Scientist: The target is a bacterial transcriptional regulator of the ArsR family, a family of DNA-binding proteins. Its sequence, possibly one domain of the whole, is: MSQQTMNYLRDCLPIFEMLGDENRQNIAILLFANDRLNVGELTDMIHLSRPAVSHHLKLMLYAELVEVAQEGKERYYRLKAEATLQRLKNLTNSLENDIKNRESK
The binder is a 73-residue minibinder, and the starting design reads: GRKSEKIFDIAKDLLERSLKLAKKFKKELKKADDKDKKEKKEIILFLKLLQASFKFNIVLLIAAEPKEKKKKS

Co-folded model of the target and the binder:
């Protein structure tokens, strides 16, 4: 596999780690479906405590799956859907190219 | 089309391509000799990452449905 593919793979590892948890999958669904939500709103929609929701959002923020914006005293989270799709697209494209080159003479 | 429809189309395409790649890597893993331990580890790692791509694309496909308020998820 090419060095480019290995770099894209490393970039995508946090996506795998985050989406291995069913609660984070549900949080991602809720954020994209509702455009943006704060912790209180998310807590009302999911069977988790407020500290647990906040912890998941912090992990997802570090993995760059979500972004946060301060509006007054509230912090609103949004799924970084396009950016994350681009990270996965880069890996998929690079993998397809590596396989194509390996299969052709 | 809307932004949600654009994202839905992209996620659907990536899901199909990821499944195709996963089928190829699963075949390569079955063929890999025990002598090719490095190749086997790389294939397993790529299969794990294709699962992450699969999960995220499914998240977007589910969430891009504009009618989920009235329907079971």
């Amino acid at each position: 596999m090419s060095q480019q593919t290995m770099n894209y793979l490393r970039d995508c590892l946090p996506i795998f780690e985050m989406l291995g948890d069913e609660n984070r999958q549900n949080i991602a669904i809720l954020l994209f479906a509702n455009d943006r939500l704060n912790v209180g709103e998310l807590t009302d929609m999911i069977h988790l405590s407020r500290p647990a929701v906040s912890h998941h959002l912090k992990l997802m923020l570090y993995a760059e799956l979500v972004e946060v914006a301060q509006e007054g005293k509230e912090r609103y989270y949004r799924l970084k859907a396009e950016a994350t799709l681009q990270r996965l697209k880069n890996l998929t494209n690079s993998l397809e190219n590596d396989i194509k080159n390996r299969e052709s003479k | 089309g809307r932004k949600s429809e654009k994202i839905f189309d992209i996620a659907k395409d990536l899901l199909e391509r990821s499944l195709k790649l996963a089928k190829k890597f699963k075949k390569e893993l079955k063929k890999a000799d025990d002598k090719d331990k490095k190749e086997k580890k790389e294939i397993i790692l790529f299969l794990k990452l294709l699962q992450a791509s699969f999960k995220f694309n499914i998240v977007l496909l589910i969430a891009a449905e504009p009618k989920e308020k009235k329907k079971k998820s």
How does it sit?

Colleague: Through two helices, against a mostly helical face of the target. Everything here, poses and rankings alike, is computed from structure predictions; nothing has been measured. In helix 1, Ile7, Ile10, Leu14, Leu21 and Phe25 face the target's oily residues, while Arg17, Lys24 and Glu28 pair with its Glu96, Glu103 and Arg102. In helix 2, Leu45, Phe46, Leu49, Phe56, Val59, Leu60 and Ala63 make a second greasy stripe, with Phe56 in a pocket lined by the target's Leu19, Leu65, Leu79, Leu85 and Leu88. This design is the first template.

Scientist: Take Leu49→Ala + Pro66→Val, both in helix 2. What happens?

Colleague: This mutant is predicted to bind much better, so both edits enter the template. Leu49 packs on the target's Leu9, Phe16 and Leu91; Ala49 only grazes Leu9 and Leu91. Pro66 has no steady contact, whereas Val66 packs on Ala33. The new greasy contact may help, but the contacts don't explain why losing Leu49's packing does no visible harm.

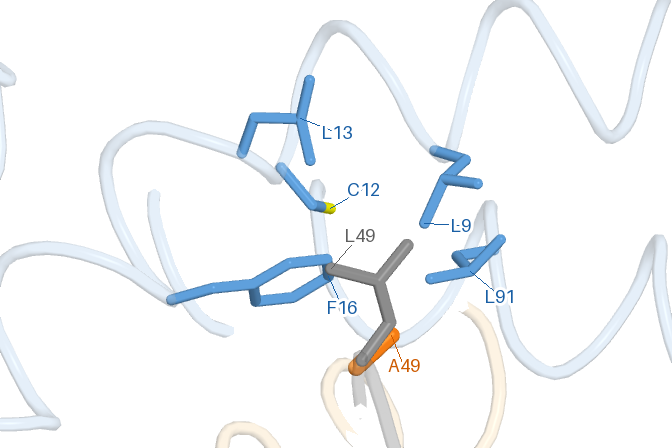
Leu49→Ala, with the old side chain gray, the new one orange and target residues including Leu9, Phe16 and Leu91 blue. Each close-up shows one of several predicted models, with close polar atoms joined by dashes; the discussion ignores those that don't recur across predictions.

Scientist: Now helix 1: Leu14→Ile + Phe25→Ala?

Colleague: It is a far poorer predicted binder, and the template stays. Leu14 packs on the target's Leu88, Lys89 and Thr92; Ile14 reaches Leu85 and Lys89 instead. Phe25 packs on Met1, Leu95 and Ile99, and Ala25 touches nothing steadily. Alanine is probably too small to fill that space, though the two edits can't be separated.

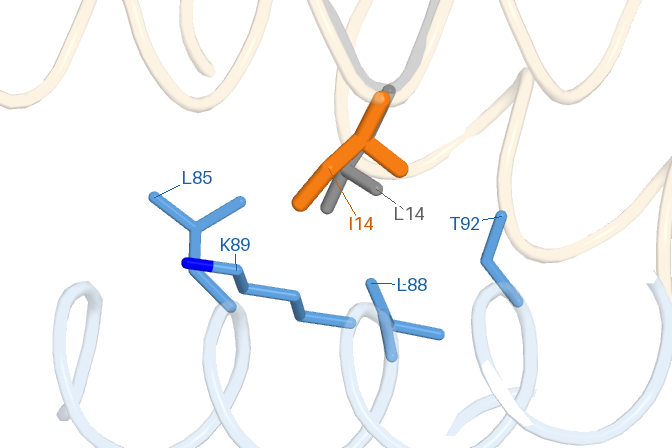
Leu14→Ile beside the target's Leu85, Leu88, Lys89 and Thr92.

Scientist: What about Ala49→Pro + Phe56→His in helix 2?

Colleague: Much worse, by prediction, so neither edit is kept. Pro49 actually packs on the target's Leu9 and Phe16, more firmly than Ala49. His56 still meets Leu19, Thr84, Leu85 and Leu88 and adds Ile15, but loses Leu65, Leu79 and Ala81. A likely reason is that proline fits poorly inside a helix; the polar ring at 56 may share the blame.

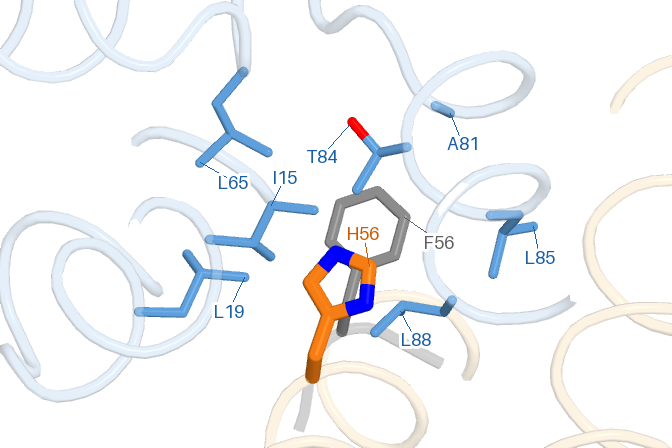
Phe56→His, with target residues including Leu19, Leu65, Leu85 and Leu88.

Scientist: Further along that helix, Leu60→Glu + Lys70→Leu?

Colleague: The mutant is predicted to bind far worse, and the template is unchanged. Leu60 packs on the target's Phe32 and Leu85, and Lys70 hydrogen-bonds to Asn34. For the mutant, the model settles on no trustworthy placement, so there are no new contacts to read. Placing a charge against Phe32 and Leu85 is a plausible cause, but losing Lys70 could also matter.

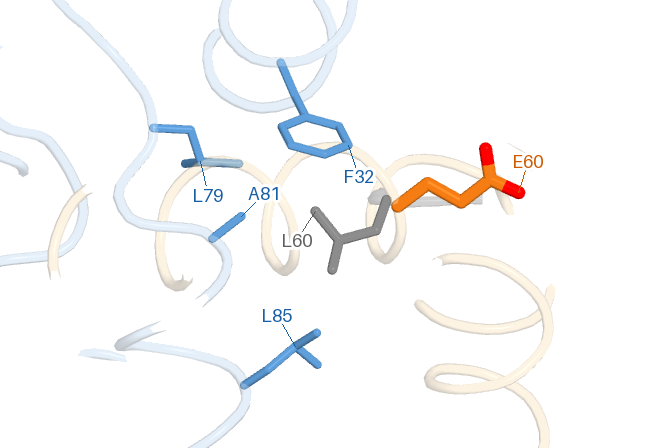
Leu60→Glu laid onto the earlier design's pose, near the target's Phe32, Leu79, Ala81 and Leu85.

Scientist: And Arg17→His + Phe46→Trp + Phe56→Tyr?

Colleague: Worse in the predictions, though not drastically, and the template stands. Arg17 has a salt bridge with the target's Glu96 and a hydrogen bond to Asn93; His17 keeps only a hydrogen bond to Glu96, plus packing. Trp46 gives up Thr5, Met6 and Leu9 for Asp98, Ile99 and Arg102. Tyr56 loses Leu65, Leu79 and Ala81. The weaker charge pairing at 17 may contribute, but nothing isolates it.

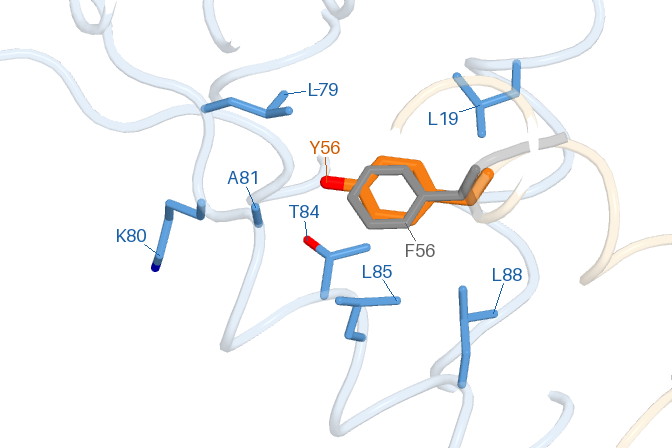
Phe56→Tyr, with target residues including Leu19, Leu79, Thr84 and Leu88.

Scientist: Suppose helix 2 takes two large aromatics, Asn57→Trp + Ala63→Trp?

Colleague: That is a much poorer predicted binder; the template holds. Asn57 hardly meets the target, while Trp57 packs on Leu65, Leu79, Ala81, Thr84 and Leu85. Ala63 sits on Ile29, Phe32 and Ala33, but Trp63 keeps only Ile29. The whole binder shifts, and Ile10 loses Leu85. Tryptophan is probably too bulky for the close fit at 63, so Trp57's added packing doesn't rescue the mutant.

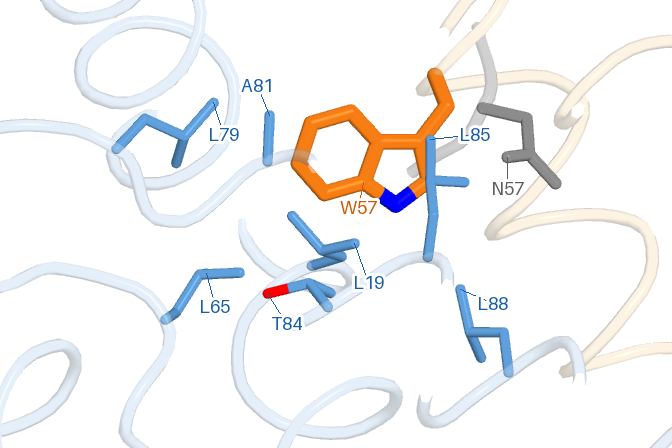
Asn57→Trp, with target residues including Leu65, Leu79, Thr84 and Leu85.

Scientist: Next, Ile7→Phe + Glu28→Lys + Leu45→Ile?

Colleague: Predicted binding drops sharply, and none of the edits is carried forward. Phe7 keeps the target's Phe32 and Leu85 and adds Ala81 and Glu82, so contact at 7 isn't what is missing. Glu28 has a salt bridge with Arg102, whereas Lys28 puts like charge beside it. Ile45 merely brushes Leu9, which Leu45 packs on. Charge repulsion at 28 is the plainest suspect, though unproven.

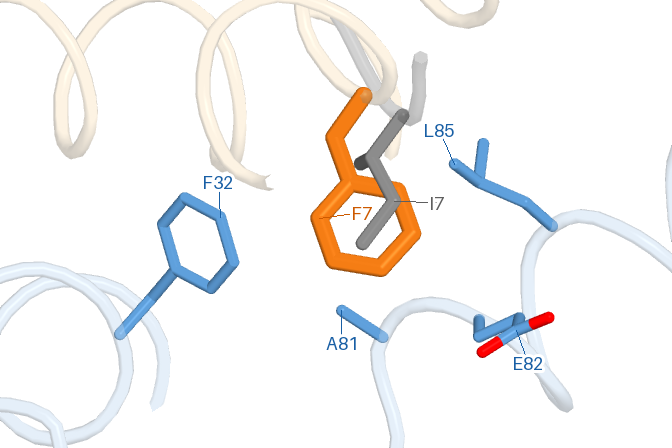
Ile7→Phe beside the target's Phe32, Ala81, Glu82 and Leu85.

Scientist: Then three polar swaps in helix 1: Ile7→Lys + Phe8→Tyr + Phe25→Gln?

Colleague: Again far worse by prediction, with the template unchanged. Ile7 packs on the target's Phe32 and Leu85, Phe8 on Phe32, and Phe25 on Met1, Leu95 and Ile99. The mutant has no reliable modelled pose, so its contacts can't be compared. Swapping greasy side chains for polar ones on an oily surface probably costs binding, but the shares of the three edits are unknown.

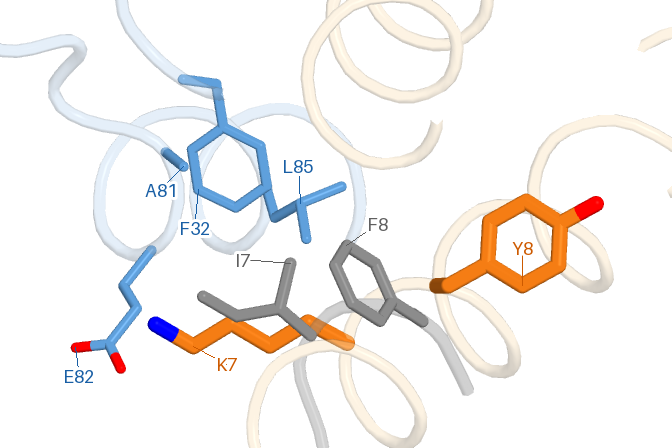
Ile7→Lys and Phe8→Tyr laid onto the earlier design's pose, near the target's Phe32, Ala81, Glu82 and Leu85.

Scientist: How does Lys55→Arg + Ala63→Gly do?

Colleague: It comes out level with the template, which therefore stays. Lys55 only skims the target's Leu19, Gly20 and Gln25, while Arg55's side chain hydrogen-bonds to the backbone of Leu19. Gly63 keeps just light touches on Ile29, Phe32 and Ala33, where Ala63 packs. The gain at 55 may offset the loss at 63.

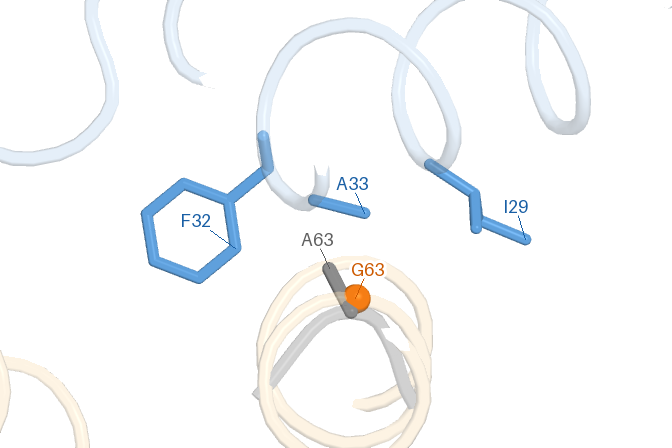
Ala63→Gly beside the target's Ile29, Phe32 and Ala33.

Scientist: And Phe46→Tyr + Ala52→Ile?

Colleague: No real change in predicted binding, so the template remains. Phe46 packs on the target's Met1, Thr5, Met6, Leu9 and Leu95. Tyr46 keeps Met1 and Leu95 and turns to Asp98, adding a hydrogen bond. Ile52 holds Phe16, as Ala52 does, and adds Cys12. Elsewhere, Phe25 loses Met1 and Leu95, which may cancel these gains.

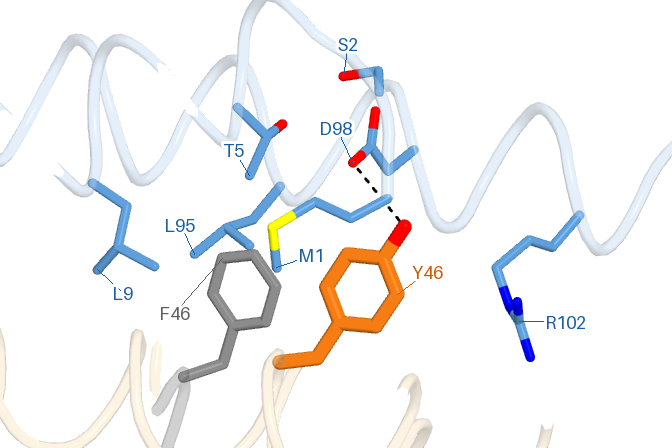
Phe46→Tyr, with target residues including Met1, Leu9, Leu95 and Asp98.

Scientist: What does one edit in each helix do, Ile10→Glu + Val59→Ile?

Colleague: This mutant is predicted to bind better, and both edits join the template. Ile10 packs on the target's Leu85; Glu10 still does, and adds a salt bridge with Lys89. Val59 packs on Ala28 and Ile29, while the larger Ile59 also reaches Leu19 and Gln25. Opposite charge at 10 and extra greasy bulk at 59 both look favorable, but they arrive together.

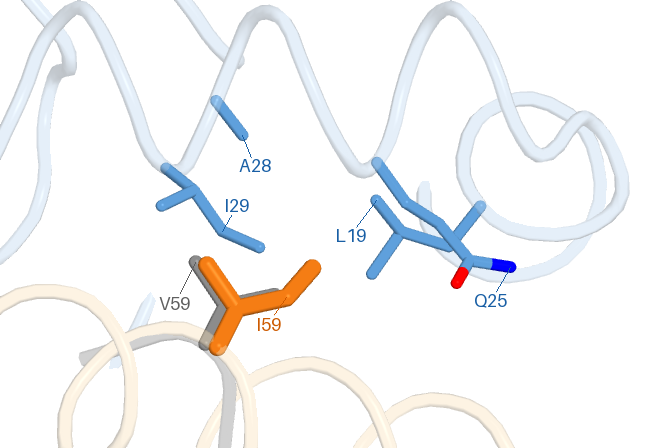
Val59→Ile beside the target's Leu19, Gln25, Ala28 and Ile29.

Scientist: On that template, Lys24→Tyr + Phe46→Ser + Lys67→Asn?

Colleague: About equal to the template in the predictions, so nothing is adopted. Tyr24 keeps the target's Ile99 but loses Lys24's salt bridge with Glu103. Ser46 retains only faint touches on Met1, Leu9 and Leu95. Asn67 packs on Ala33 and its side chain hydrogen-bonds to that residue's backbone. That new bond may make up for the losses.

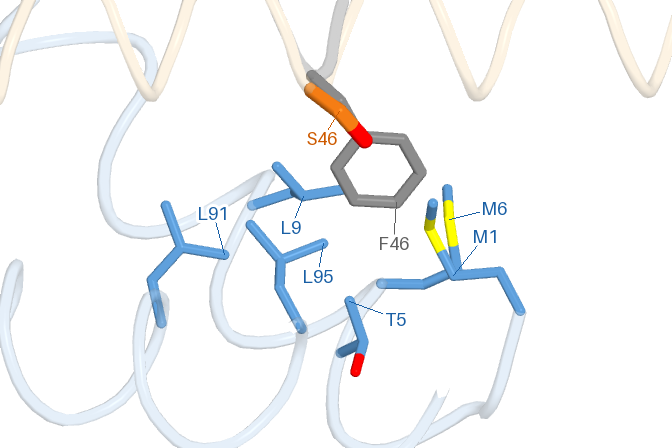
Phe46→Ser, with target residues including Met1, Thr5, Leu9 and Leu95.

Scientist: If position 46 stays greasy instead, as in Phe46→Leu + Leu60→Phe?

Colleague: It is a far poorer predicted binder, and the template stays. Leu46 keeps the target's Met1 and Leu95 but drops Thr5, Met6 and Leu9. Phe60 holds Phe32 and gains Ala81. Since Ser46 appears in a mutant that holds level, the lost contacts at 46 are a weak explanation; the bulkier ring at 60 may fit badly, but the contacts don't show it.

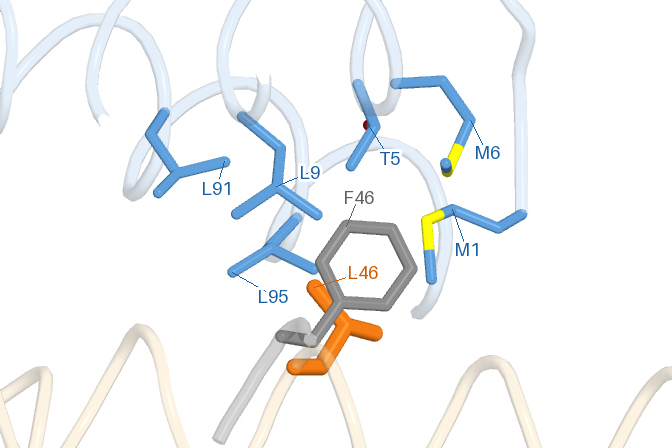
Phe46→Leu, with target residues including Met1, Thr5, Leu9 and Leu95.

Scientist: Back in helix 1, Phe8→His + Leu14→Ile?

Colleague: Predicted to bind worse, so the template keeps Phe8 and Leu14. Phe8 packs on the target's Phe32, and His8 finds no steady partner. Leu14 packs on Leu88, Lys89 and Thr92, while Ile14 holds only Lys89. Less greasy contact in helix 1 is the likely cause, with the split between the edits unknown.

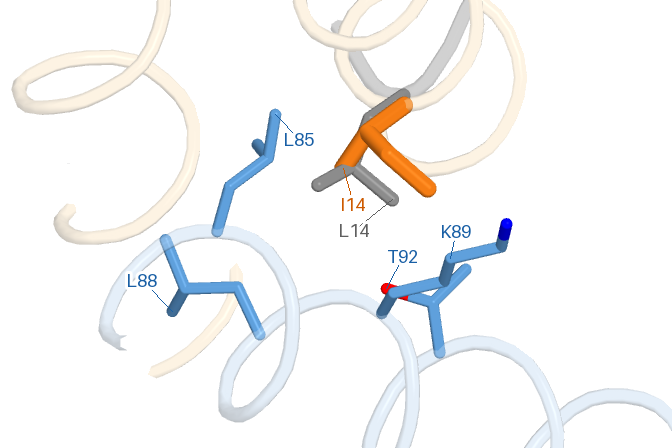
Leu14→Ile in the later template, beside the target's Leu85, Leu88, Lys89 and Thr92.

Scientist: And Glu10→Trp + Ala63→Gly?

Colleague: Neither better nor worse to any clear degree; the template is retained. Glu10 packs on the target's Leu85 and pairs with Lys89. Trp10 gives up that salt bridge but packs on Glu82, Leu85 and Gln86. Gly63 again loosens the contact with Ile29, Phe32 and Ala33. Broad aromatic packing at 10 may compensate for the lost charge pair.

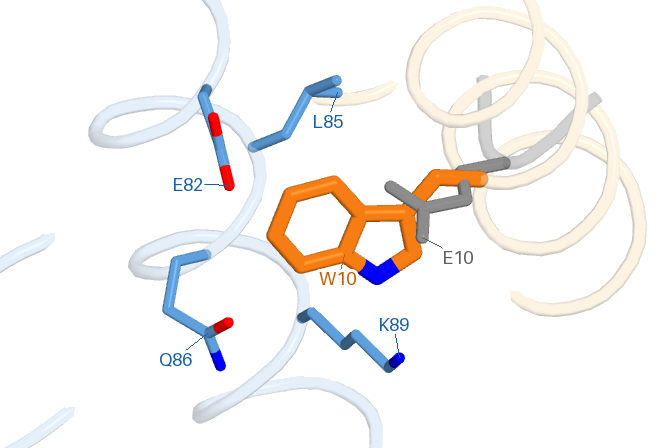
Glu10→Trp beside the target's Glu82, Leu85, Gln86 and Lys89.

Scientist: What about Lys6→Arg + Ala52→Gly + Ser53→Ile?

Colleague: A better predicted binder, and all three edits are carried forward. Residue 6 has no steady contact before or after. Ala52 packs on the target's Ile15 and Phe16, and Gly52 just skims Phe16. Ser53 packs on Leu88, whereas Ile53 packs on Phe16, Leu88 and Leu91. A greasy side chain probably suits that oily patch better than serine, though no mutant tests it alone.

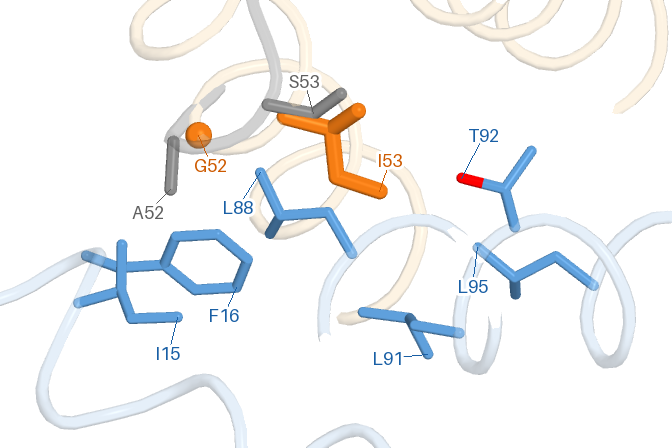
Ser53→Ile and Ala52→Gly, with target residues including Phe16, Leu88 and Leu91.

Scientist: So which design ends up best?

Colleague: That last mutant. It combines Lys6→Arg, Ile10→Glu, Leu49→Ala, Ala52→Gly, Ser53→Ile, Val59→Ile and Pro66→Val, and it is predicted to bind far better than the starting design, with a confident modelled interface. Its sequence is: GRKSERIFDEAKDLLERSLKLAKKFKKELKKADDKDKKEKKEIILFLKALQGIFKFNIILLIAAEVKEKKKKS

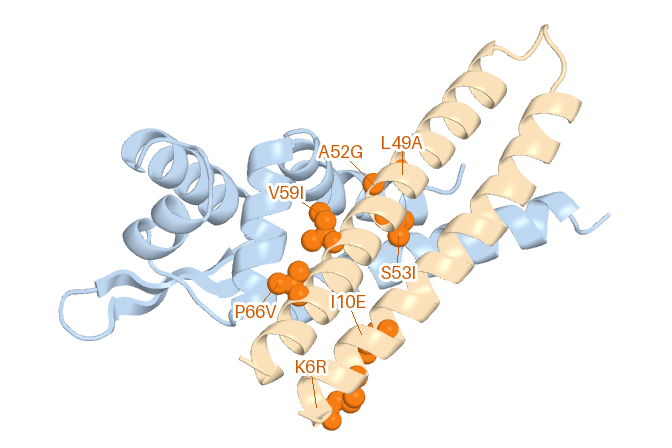
The whole final complex, target pale blue and binder pale orange, with the side chains that differ from the start as orange spheres.

Scientist: What does this target want from a binder, then?

Colleague: The predictions favor two helices with greasy faces and charges at the edges. In helix 1, Ile7, Phe8, Leu14 and Phe25 are worth keeping: every mutant that changes them ranks lower, though always with other edits alongside. Arg17 suits the target's Glu96, and an acidic residue at 28 suits the area near Arg102. Position 10 accepts Glu, which can pair with Lys89, or Trp.

In helix 2, the predictions favor Phe56 in its leucine-lined pocket, Leu60 against Phe32, and Ile at 53 and 59. Small residues do well at 49 and 63, where Gly63 appears only in mutants that hold level. Position 46 is less clear: Tyr and Ser sit in mutants that match the template, Trp and Leu in ones that fall behind.

The things to avoid are proline at 49, tryptophan at 63, polar or charged replacements on the greasy stripes, and positive charge at 28. Most of these edits are tested in company, so each is a lead to test singly, not a settled rule.